Scientist: The target is a bacterial YmaF family protein: MIGGFHTHNFGGHTTINDNHRHSYGRQTSPEANVPGHVHSMIDITTLVDGHRHRISVKTGPSISTGNGHTHRYSGTTSFDDGHVHYFKGYTSRYPN

The starting minibinder is: LRRRYKVTAIITVNGKTTTVEGYTDDEDYILSRVEEAFKSGSGTLTATREPEDPNDNYNDYDNAHFTGDVDDPKEAFEIIRLIIRD

Colleague: All structures and binding changes here come from computation, and none is confirmed by measurement.

Scientist: What does D60N+G68A do to the starting binder?

Colleague: It is expected to hurt, so the start remains our baseline, the best design so far. Loop position 60 only grazes target Thr15 either way, while strand position 68 shifts its faint contact from target Ser92 to Arg93. Nearby, binder Phe66 leaves target Thr91 and Ser92 for Thr70, so the added methyl may disturb how the strand sits.

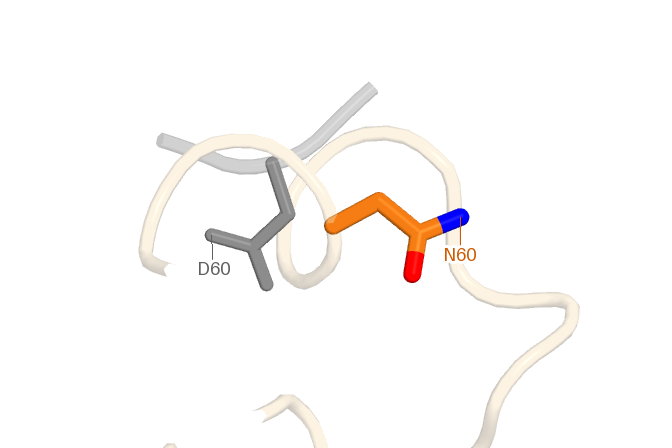
D60N, with no target residue close enough to draw; close-ups show old side chains in gray, new ones in orange and target residues in blue. Each close-up shows one of several predicted models, with close polar atoms joined by dashes; the discussion ignores those that don't recur across predictions.

Scientist: How about N63E+E75W?

Colleague: The predicted effect is negative. In a binder loop, Glu63 gains a salt bridge to target Arg21. On the second helix, Trp75 still lies against target Thr65 and Arg93, but lacks the glutamate's hydrogen bond to the former and salt bridge to the latter. Bulk may be a poor substitute for those polar links.

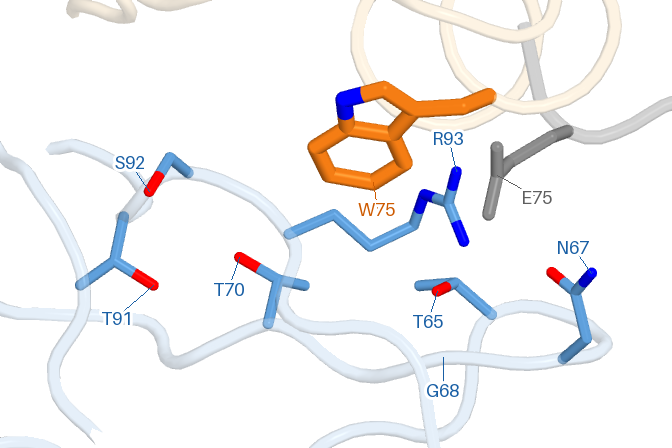
E75W with target Thr65, Asn67, Thr70 and Arg93.

Scientist: What happens with D71G+E75K?

Colleague: That gives a large predicted loss. Binder Asp71, in the loop before that helix, and Glu75 both form salt bridges with target Arg93. Glycine has no side chain to offer, and Lys75 merely brushes target Gly66. Although binder Asp69 picks up a bridge to the arginine, it apparently cannot replace the acidic pair.

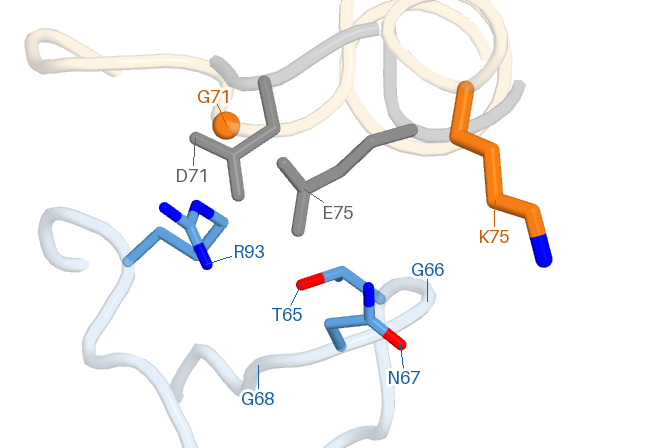
D71G+E75K with target Thr65, Gly66, Asn67 and Arg93.

Scientist: And P54A+E75D?

Colleague: It is predicted to be deleterious. Binder loop position 54 stays at the fringe of target Ile16. Asp75 keeps the salt bridge to target Arg93 but loses Thr65 and Asn67. Aspartate is a methylene shorter than glutamate, which suggests that reach matters here as well as charge.

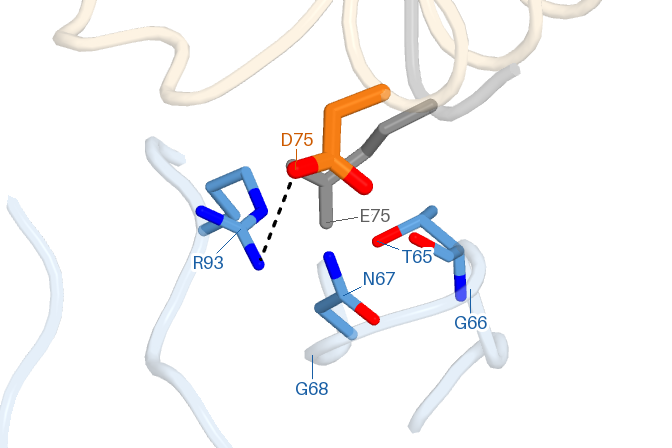
E75D with target Thr65, Asn67 and Arg93.

Scientist: What does the round with N63Y+D86S give?

Colleague: It is predicted to be neutral, and the baseline stays. Binder Tyr63 now rests on target Thr15. At the binder's C-terminus, Ser86 gives up the aspartate's salt bridges to target Arg72 and Lys88 and its contacts with Tyr90, making only a backbone hydrogen bond to Lys88. Gain and loss may cancel, or both may be small.

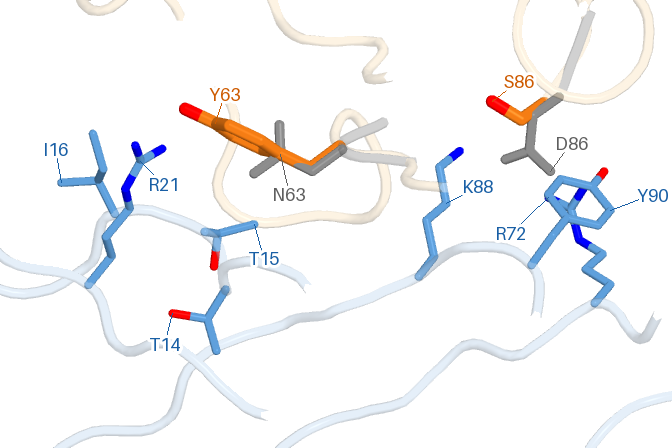
N63Y+D86S with target Thr15, Arg72, Lys88 and Tyr90.

Scientist: How does N57D+Y61H fare?

Colleague: No real change is predicted, so it is not carried forward. Both mutations lie in a binder loop. Asp57 loosens the asparagine's contact with target Ile16, while His61 preserves the packing against target Tyr86 and the backbone hydrogen bond to Lys88. The smaller ring seems an adequate stand-in.

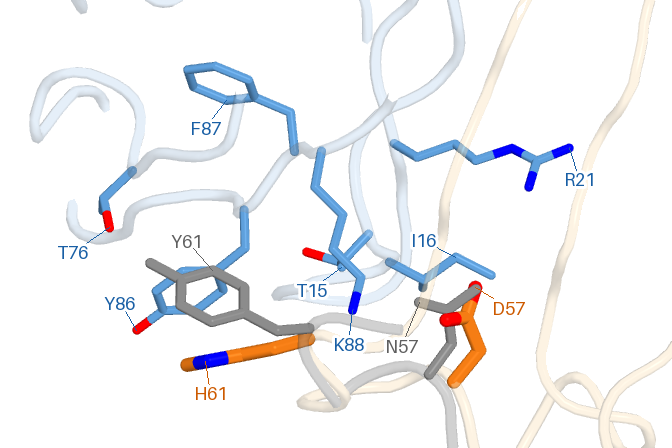
N57D+Y61H with target Ile16, Tyr86 and Lys88.

Scientist: What about D71E+E75Q?

Colleague: That design is less likely to bind, by the model. Neither binder position keeps its salt bridge to target Arg93. Gln75 hydrogen-bonds to target Asn67 and Arg93 but lets go of Thr65. A neutral amide probably holds the arginine less well than a carboxylate does.

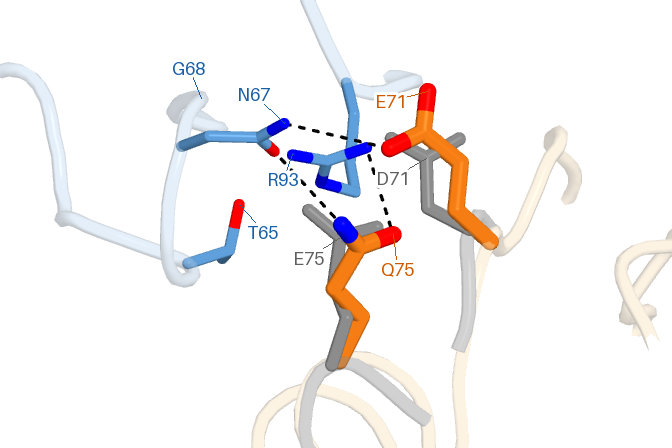
D71E+E75Q with target Thr65, Asn67 and Arg93.

Scientist: And A64Q+D71E?

Colleague: This pair is expected to hurt, though the mutated residues' contacts do not show why. Binder Gln64 lies against target Lys88 as alanine does, and Glu71 keeps the bridge to target Arg93 while adding a hydrogen bond to Asn67. The cost may lie elsewhere: binder Tyr58 loses target Ile16 and Asn19, and binder Leu82 loses target Ile63.

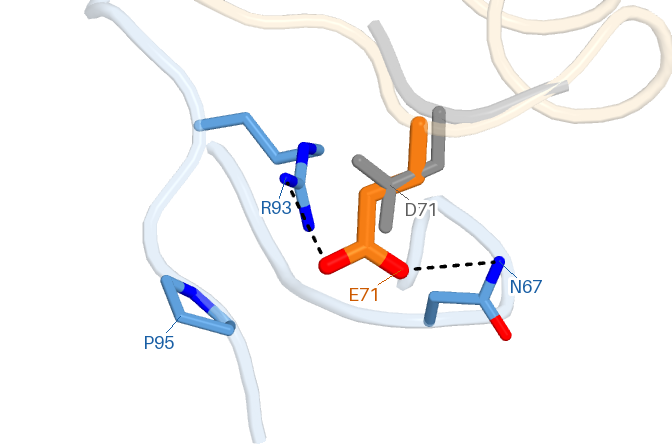
D71E with target Asn67, Arg93 and Pro95.

Scientist: What comes of Y61H+A64I?

Colleague: It is predicted to be beneficial and becomes the baseline. On the binder's fourth strand, Ile64 keeps the alanine's contact with target Lys88 and also reaches Tyr90. Binder His61 here loses the tyrosine's contacts with target Tyr86 and Lys88. A larger hydrophobic side chain against an aromatic ring is a plausible source of the gain, especially as Y61H also appears in a neutral round, but no variant isolates A64I.

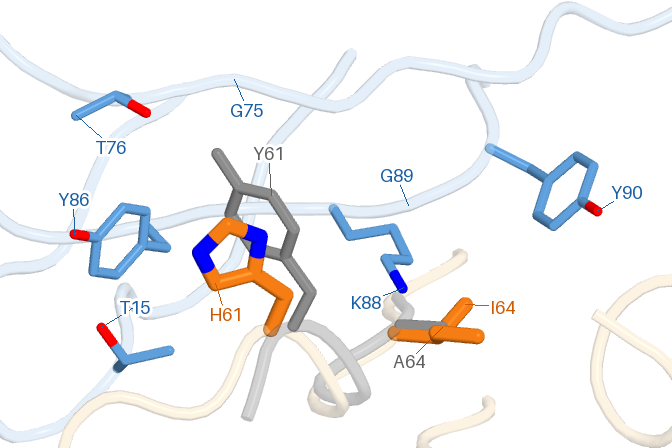
Y61H+A64I with target Thr15, Tyr86, Lys88 and Tyr90.

Scientist: From that baseline, what does D71T+L82Q do?

Colleague: The predicted effect is negative. Binder Thr71 cannot form the salt bridge to target Arg93. On the second helix, Gln82 holds on to target Tyr90 but loses the leucine's contact with target Ile63, a nonpolar spot that probably suits an amide poorly. Either mutation could be responsible.

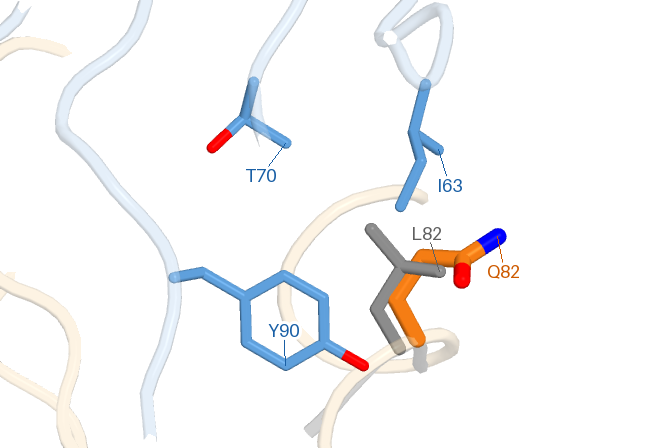
L82Q with target Ile63, Thr70 and Tyr90.

Scientist: How about V20I+R81K?

Colleague: It is expected to help, and both mutations join the baseline. Binder positions 20, on the second strand, and 81, on the second helix, make no lasting contact with the target before or after. A hydrogen bond from binder Asn59 to target Asn17 disappears, and the contacts leave the gain unexplained.

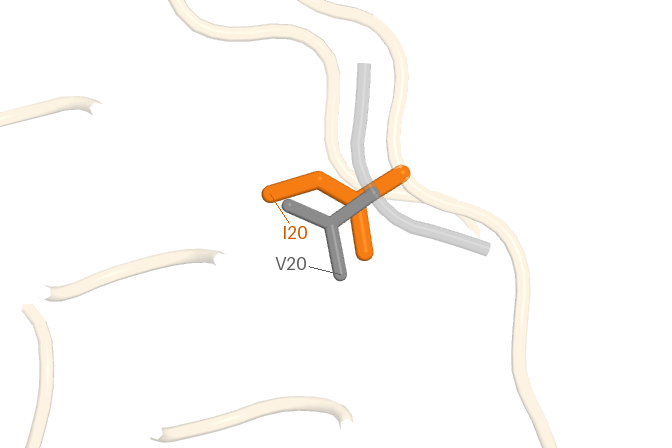
V20I, with no target residue near enough to draw.

Scientist: What happens with F66W+E75K?

Colleague: It is predicted to be strongly deleterious. Binder Trp66 retains much of the phenylalanine's packing, on target Tyr90 and Ser92, and hydrogen-bonds to the Thr91 backbone. Lys75, however, puts a positive charge beside target Arg93 and drops the glutamate's hydrogen bonds to Thr65 and the backbone of Asn67 and Gly68. Binder Asp71 loses its salt bridge too, so the charge reversal is the likelier cause.

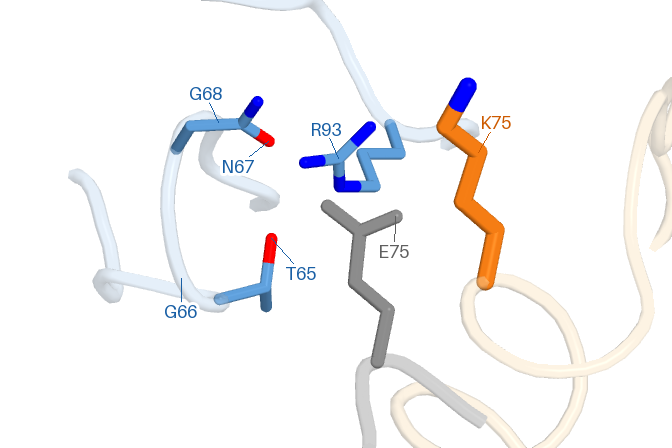
E75K with target Thr65, Asn67, Gly68 and Arg93.

Scientist: And E50D+E78G?

Colleague: The predicted loss is large. In this baseline, binder strand position 50 has no stable target contact with either acid. Gly78 removes the glutamate's packing against target Thr65. Glycine also tends to destabilize helices, and this one carries binder Glu75 and Leu82, which may explain more than the lost contact does.

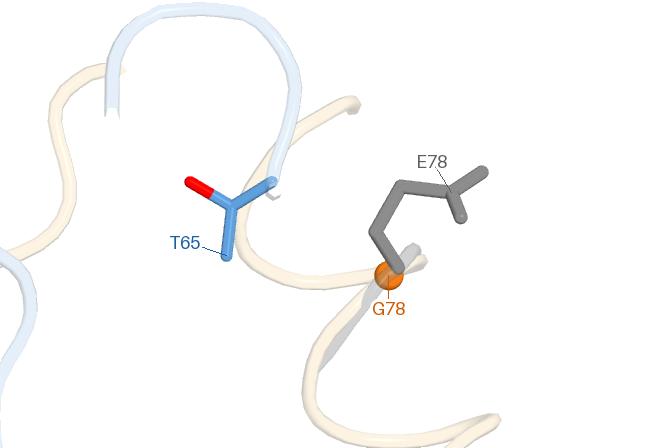
E78G with target Thr65.

Scientist: What does F66M+E75Q give?

Colleague: It is far less likely to bind, by the model. Binder Met66 keeps target Tyr90 but trades Thr91 and Ser92 for Thr70. Gln75 hydrogen-bonds to target Arg93, without the salt bridge or the links to the target's Thr65 loop. Binder His65 also loses target His13 and its backbone pairing with Lys88, so both strand and helix may be less well seated.

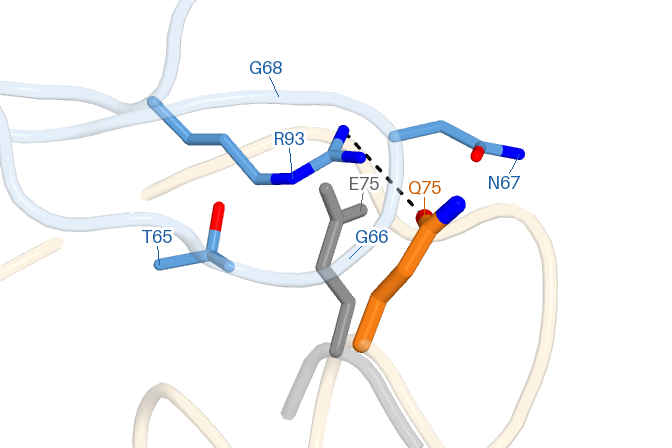
E75Q with target Thr65, Asn67, Gly68 and Arg93.

Scientist: How does D71H+L82I fare?

Colleague: It is expected to hurt a great deal. Binder His71 only skims target Arg93, with the salt bridge gone. Ile82 still touches target Tyr90 but loses the backbone hydrogen bond to it, along with the packing on target Ile63. Isoleucine is hydrophobic like leucine but branches nearer the backbone, so shape may matter, though the two mutations' effects cannot be separated.

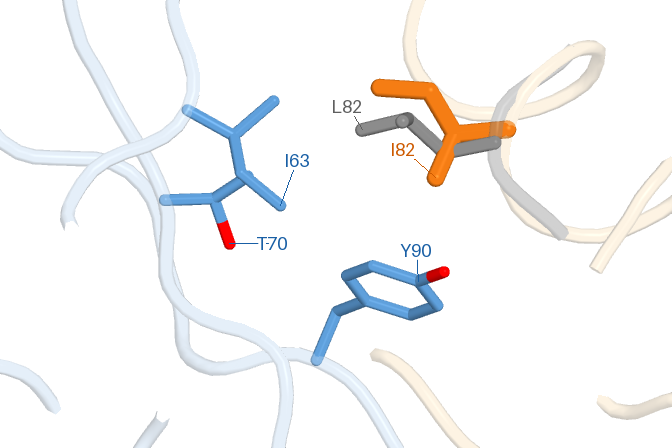
L82I with target Ile63, Thr70 and Tyr90.

Scientist: What about H61Y+H65S?

Colleague: That is a predicted loss. Restoring binder Tyr61 adds packing and a backbone hydrogen bond to target Lys88. Ser65 reaches the backbone of target Gly11 and stays paired with Tyr90, but gives up the histidine's contacts with Gly12 and His13 and its backbone pairing with Lys88. The ring probably helps hold the binder strand against the target's sheet.

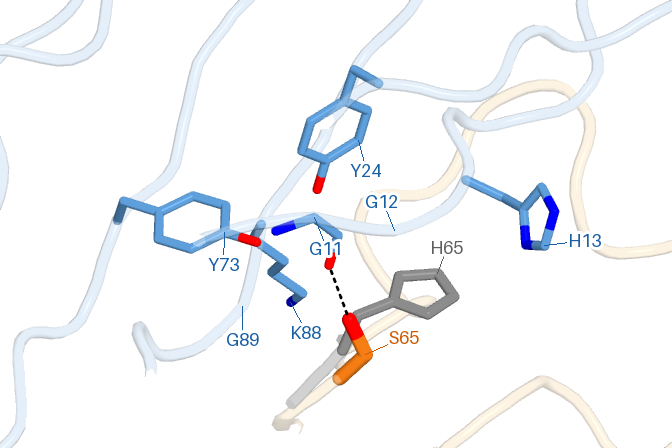
H65S with target Gly11, Gly12, His13 and Lys88.

Scientist: Where does that leave the design?

Colleague: The best overall carries V20I+Y61H+A64I+R81K. It shows a large predicted gain over the start, and its interface is modelled with confidence. Its sequence is: LRRRYKVTAIITVNGKTTTIEGYTDDEDYILSRVEEAFKSGSGTLTATREPEDPNDNYNDHDNIHFTGDVDDPKEAFEIIKLIIRD

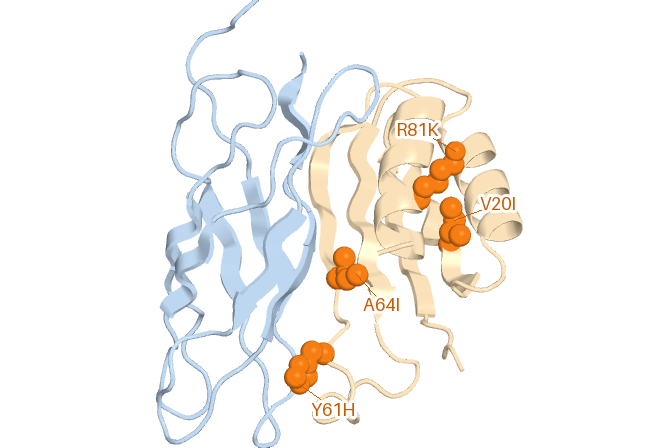
The final complex, with the target in pale blue, the binder in pale orange and side chains that differ from the start as orange spheres.

Scientist: What does this target want from a binder?

Colleague: Since the mutations come in pairs, preferences at single positions are inferences. The predictions favor a binder strand that pairs with the backbone of target Lys88 and Tyr90. Along it, they favor a hydrophobic side chain such as Ile64 over those residues, His65 against target Gly12 and His13, and Phe66 along target Tyr90 to Ser92.

They also favor acids around target Arg93: binder Asp71 and especially Glu75, which is long enough to hydrogen-bond to the target's Thr65 loop as well. Further along the helix, binder Glu78 and Ile79 cover target Thr65, Leu82 spans target Ile63 and Tyr90, and Ile83 adds to the packing on that tyrosine. Binder positions 57, 61 and 86 look more tolerant.

By the model, the changes to avoid are a positive, neutral or shorter side chain at 75, replacing Asp71 or Leu82, removing the rings at 65 and 66, and putting glycine in the interface helix.